Mutating a minibinder against bacterial single-stranded DNA-binding protein

The target was single-stranded DNA-binding protein from bacteria.

Target sequence: MARWNDFNDATDQGSYDVIPSGTLVKVRMTLKPGGYDNPEMGWTGGYATCGDTGAIYLNAEFTVLEGQYAKRKVWSLIGMHSPKGLEWENMGRSFVRGILQSARNIKAEDNSPPAYKARQLQSLSELDGIEFVAKVSTEKDQYDEPKNVIKQAITPEHKQYAQLMFGQTAPQGHPQTAQQGGHSQAQLQSQLYSPPDSAPHPAESYNNQWD

Starting binder sequence: MINDLSEEDREEAREVVRDLLKNFSGRLSNSDLYILLYMASSKSDALSKILDKVKSEEDIEEFFQEFKELVREVLDD

Predicted structure:
């Protein structure tokens, strides 16, 4: 007789804490609206958050789309502008450049007119829902405990980019939407479907972002 | 820096941090905390004055470490 009141079989919450630093994953970035608009300056859609003296950042959540860490969530702020001209603005702008290159299949050294255009945003809405290949790393949190962060995108020069981004490798030479890999309608289900394991424990931990 | 503030100014800074963090329920990386330092400095007169005087990497690091202490105080409330 199963003992409904015996929880020894249950899995510990939080027993699985971080993705190993250096892991490459395909992610989708979602922007939590900050409510700031200044159309004269190009800040539209309410995506950014702005302080009284003009510091601007994005509140980003990254969801891992595929692989053993699928559905894991990593949250980070992205600095976009600092009135004091500080390093975090430069890091944030470089990260967004990397995101655009990763998502739009642009090599970092490509200076063609199409590449220049690909590194421009018409609005921040183009970042909301954007998919790219990220490098997961680890930083300490406010209590000096390790926490995953995503601050780096992987661009097409990297040898693992094509497989992670398009699932390809692809002996077939199809375009970037090649559909190979296992049982896959990759472009239709790649964000929503994890073949055997749809909800690993770490993903459940990260889904509790209320409060 | 922050540790040298009057109790009145330190409480003003805590209230700004508390307001910024009121909907946070997760962990804040050092990169997140660095961004929040500049956001809090844009809203708090006491922190803004300190930031205006910071000129070196050593001063920024000291300010950041004291800010991290302030954040912990607020979150542990």

All structures and binding outcomes here were computed rather than measured.

A quick pass on L33Y predicted far weaker binding than the starting design. L33, in the binder's second helix, had rested against the target's Q142. With tyrosine there, the complex could not be modelled reliably, perhaps because the larger ring did not fit. The mutation was dropped.

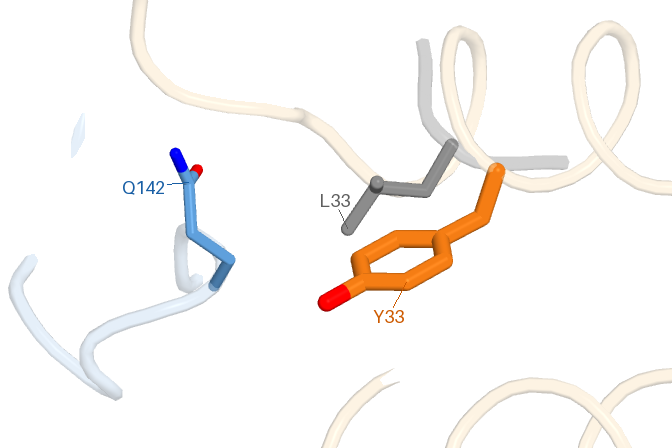
L33Y near the target's Q142, with the old side chain gray, the new one orange and target residues blue. Dashes in these pictures mark polar contacts in a single prediction; only those that persist from model to model count as bonds in the text.

Carrying Y38K, the binder was predicted to bind more strongly than the starting design. The tyrosine, also in helix 2, had touched the target's L86 and W88, whereas lysine found no lasting partner. The binder repositioned, gaining a salt bridge from its D32 to the target's K151 while losing some contact with L77 and Y57. The benefit may have come from this rearrangement. This became the best design so far.

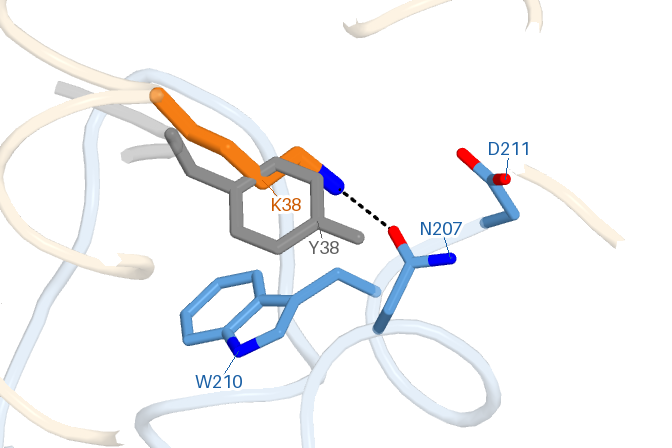
Y38K, with the old binder laid onto the new pose and the target's N207, W210 and D211 drawn.

In summary, R27D + L28I was a predicted setback. Both positions lay in the loop before helix 2. R27 had formed a salt bridge with the target's D141 and a hydrogen bond to the backbone of P146. Aspartate lost both and put two negative charges together, while I28 retained the backbone bonds to the target's Q142. The charge reversal was the likelier culprit, though the binder also moved. Neither mutation was kept.

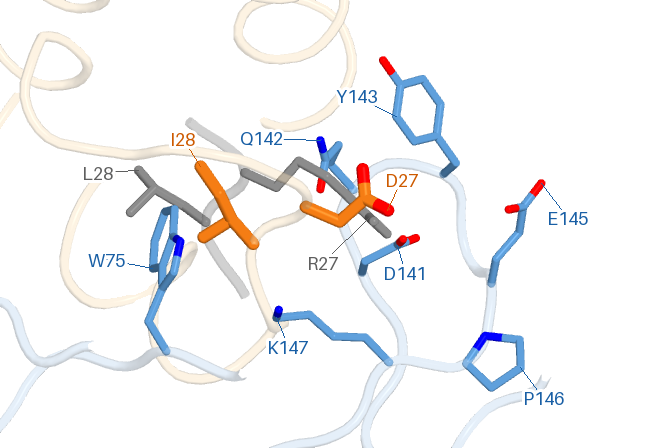
R27D + L28I near the target's D141, Q142, P146 and K147.

On a quick pass, D32Q + K38M appeared to hurt predicted binding badly. The binder's D32 had hydrogen-bonded to the backbone of the target's L77 and paired with K151, while its K38 had no consistent contact. Both mutations removed a charge, but no trustworthy complex emerged to show which mattered. The pair was discarded.

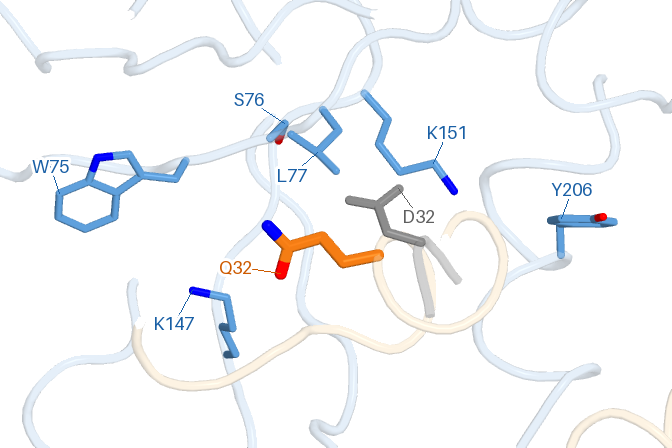
D32Q near the target's S76, L77 and K151.

With R27M, the binder was expected to be far weaker than the best design so far. Methionine made only a backbone hydrogen bond to the target's K147, losing arginine's links to D141 and P146. Since a neutral replacement also suffered, this loop position probably needed arginine's positive, hydrogen-bonding tip. R27 stayed.

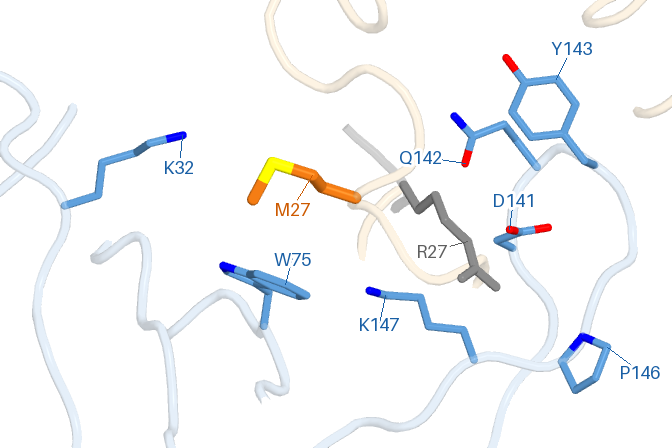
R27M near the target's D141, P146 and K147.

The prediction for N30H was an improvement. At the start of helix 2, asparagine had touched the target's K140 and bonded to it backbone to backbone. Histidine preserved this, added contact with D141, and gained hydrogen bonds to E139 and the D141 backbone. A polar ring seemed to suit this exposed target strand, and the mutation was carried forward.

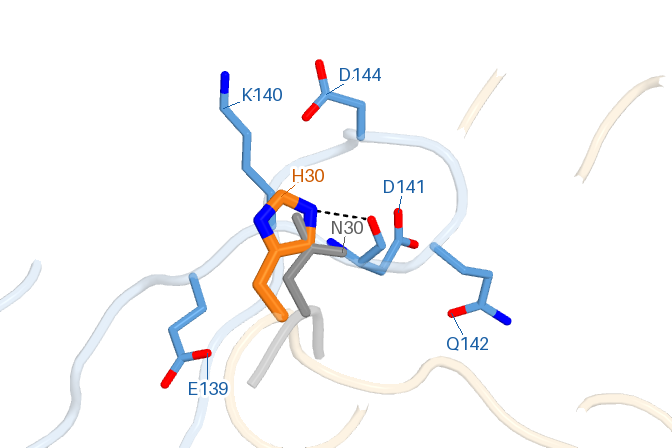
N30H beside the target's E139, K140 and D141.

A first look at D32E + I35E suggested better predicted binding. In helix 2, E32 gave up aspartate's salt bridge with the target's K151 but regained a hydrogen bond to the L77 backbone. E35 kept isoleucine's contact with the target's W88 and added M91, despite lying near the negative E87. Glutamate's reach may have helped at either position, but their contributions could not be separated. Both joined the best design so far.

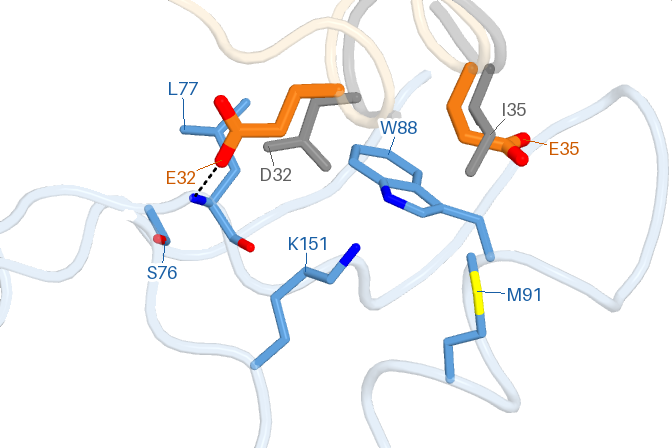
D32E + I35E near the target's L77, W88, M91 and K151.

Carrying A40L, the binder was predicted to be weaker than the best design so far. This helix 2 alanine had only grazed the target's T53, and leucine made fuller contact with it. That added contact did not explain the decline. A40 was retained.

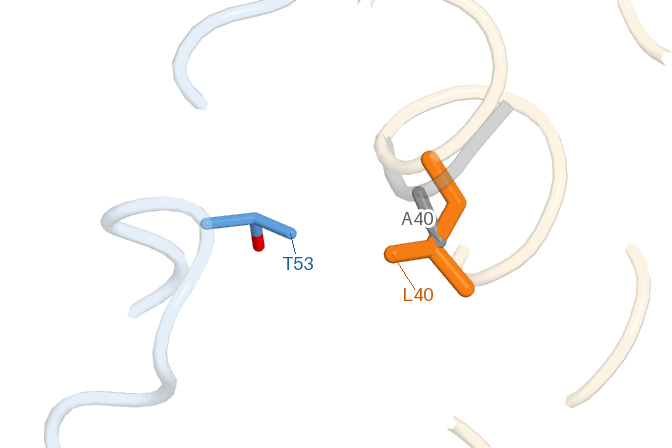
A40L next to the target's T53.

F24K amounted to a large predicted setback. The phenylalanine, in the loop before helix 2, had lain against the target's Y57, and with lysine the complex could not be placed with confidence. A flexible, charged side chain was probably a poor substitute for a hydrophobic ring on this surface. F24 stayed.

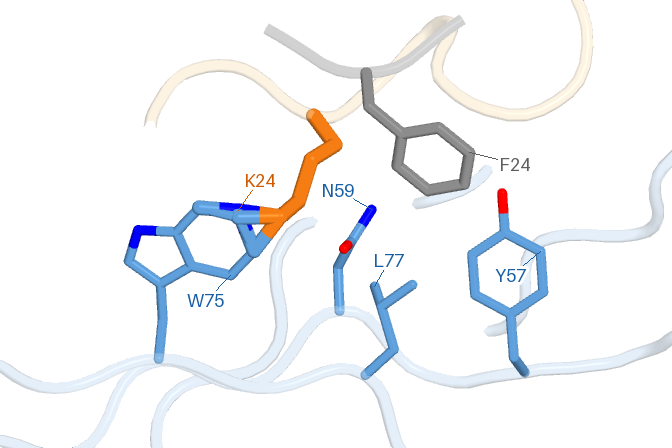
F24K near the target's Y57, N59, W75 and L77.

A quick pass on S31T left predicted binding about the same. Early in helix 2, serine had hydrogen-bonded to the target's E139 and K151. Threonine also carries a hydroxyl and made the same bonds, so its extra methyl group seemed tolerated without benefit. The best design so far kept serine.

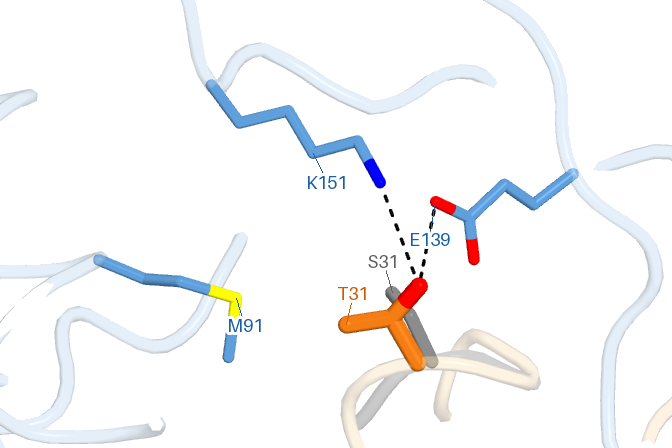
S31T beside the target's E139 and K151.

With H30L, the binder was expected to bind less well than the best design so far. Leucine still touched the target's K140 and D141 and kept the backbone bond to K140, but the hydrogen bonds to E139 and the D141 backbone disappeared. Together with the earlier gain over asparagine, this suggested that the position benefited from both size and polarity. H30 remained.

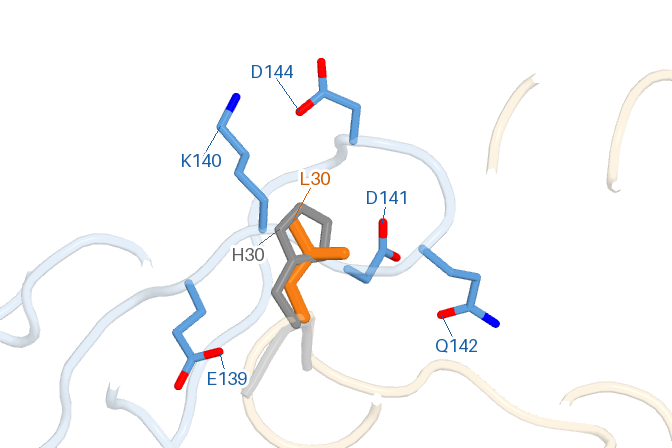
H30L beside the target's E139, K140 and D141.

In summary, N23S was predicted to be a neutral change. This loop asparagine had only brushed the target's D52, and serine had no regular partner, so there was apparently little to lose. The mutation was not adopted.

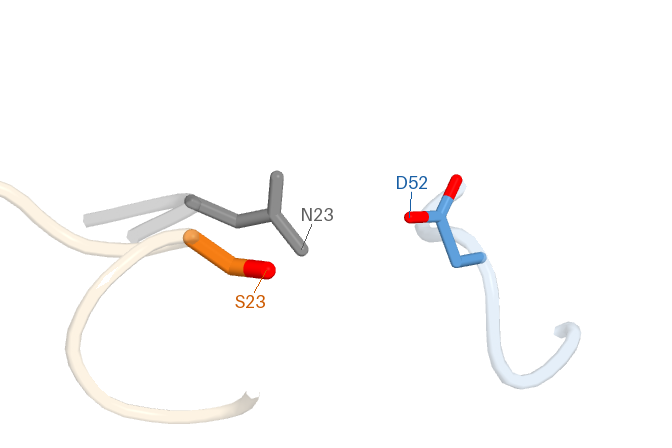
N23S near the target's D52.

At first look, M39E hurt predicted binding. The helix 2 methionine had nestled among the target's T53, A55, S82, P83 and W88. Glutamate gained a hydrogen bond to S82 and contact with K84, but lost W88. Those gains probably did not repay the cost of placing a charge in a largely uncharged patch. The mutation was dropped.

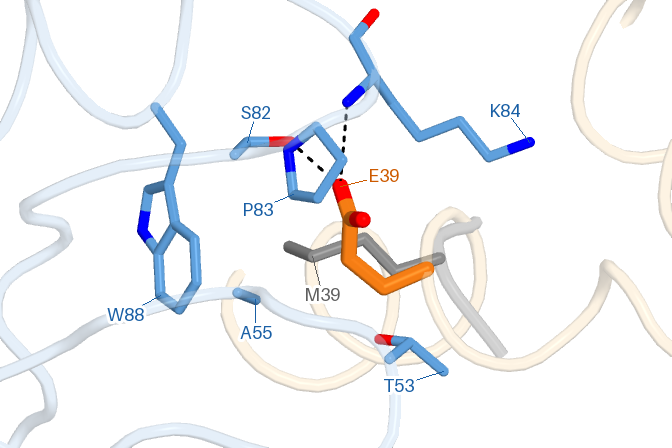
M39E among the target's T53, A55, S82, P83, K84 and W88.

Carrying M39I + K68L, the binder was predicted to be stronger than the best design so far. Isoleucine preserved all of methionine's partners. In helix 4, L68 exchanged lysine's salt bridge with the target's D144 for contact with Q142. The binder also settled differently, bringing its D19 against the target's G51 and D52. Neither mutation could be credited alone, and both were carried forward.

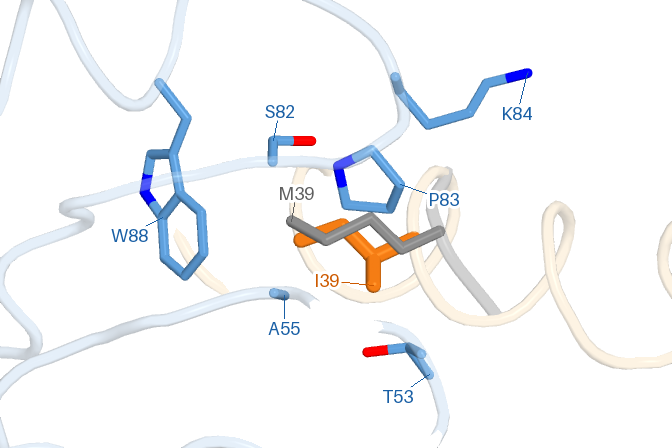
M39I among the target's T53, A55, S82, P83 and W88.

The prediction for L28R + S42K was a large setback. In the loop, R28 kept the backbone bonds to the target's Q142 but traded leucine's hydrophobic contact with L77 for a hydrogen bond to N59. In helix 2, K42 touched the target's T53 where serine had touched K84. Losing the L77 contact or adding positive charge near K84 might have been responsible. Both mutations were discarded.

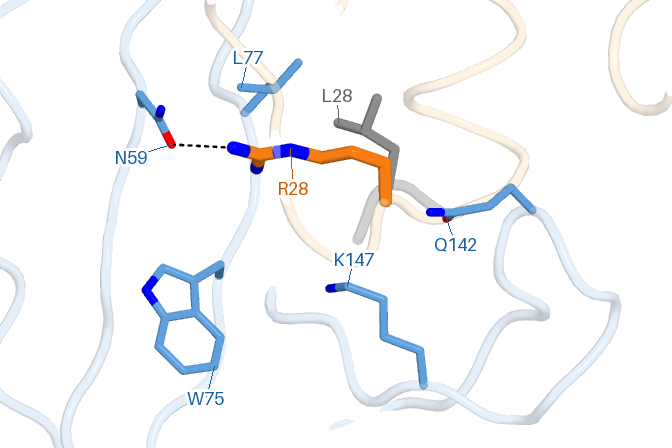
L28R near the target's N59, L77 and Q142.

A quick pass on D19H + I39V pointed to weaker predicted binding. In helix 1, histidine removed a like-charge pairing with the target's D52 and still hydrogen-bonded to it, but lost contact with G51. The shorter V39 no longer reached the target's S82 or W88, and the binder's placement changed. An underfilled patch was a plausible cause, although the mutations were not tested separately. Neither was kept.

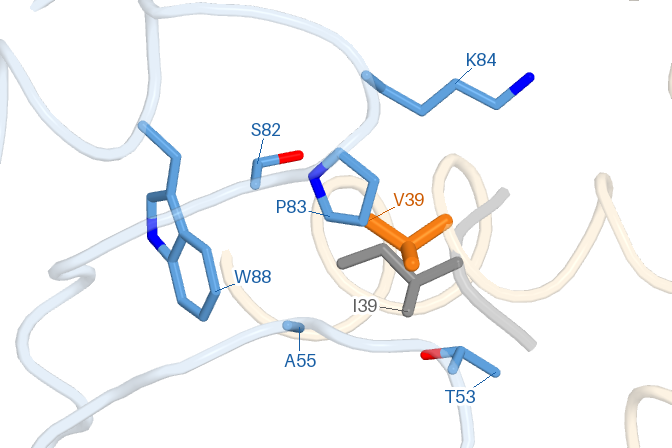
I39V among the target's T53, A55, S82, P83 and W88.

The best design overall carried N30H + D32E + I35E + Y38K + M39I + K68L. It was predicted to bind far better than the starting design, with a confidently modelled interface.

Final binder sequence: MINDLSEEDREEAREVVRDLLKNFSGRLSHSELYELLKIASSKSDALSKILDKVKSEEDIEEFFQEFLELVREVLDD

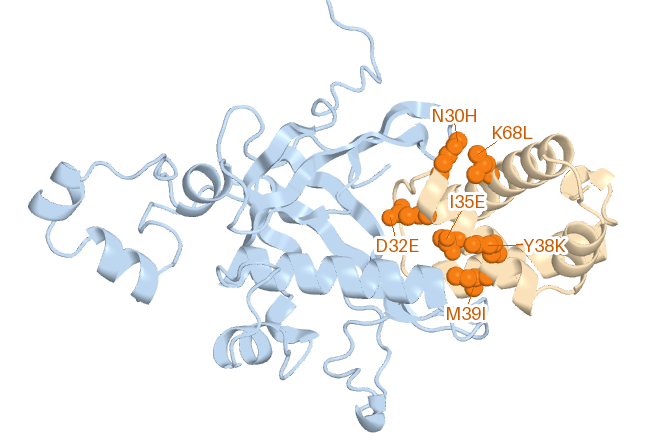
The final complex, with the target pale blue, the binder pale orange and side chains that differ from the start as orange spheres.

The predictions favored a binder that gripped the target's E139 to Q142 stretch with polar contacts. That meant arginine at binder position 27 to pair with D141, histidine at 30 along K140 and D141, and serine or threonine at 31 to bond with E139 and K151. Backbone bonds from binder positions 28 and 30 supported this grip, while R72 and D76 in helix 4 contacted the target's Q142 and Y143, though those two binder positions were never varied.

Hydrophobic side chains were favored around this polar center. In the final model, the binder's F24 and L28 lay against the target's L77, L33 and L68 against Q142, and I39 in the patch bounded by T53, A55, P83 and W88. Glutamates at binder positions 32 and 35 were favored as a pair, and lysine was preferred to tyrosine at 38, eventually forming a salt bridge with the target's E87.

The predictions argued against replacing the binder's R27, putting a charge at 24 or 39, using leucine at 30, or adding bulk at 33 or 40. Valine at 39, arginine at 28 and removal of the charges at 32 and 38 also deserved caution, although each was seen only in a double mutation.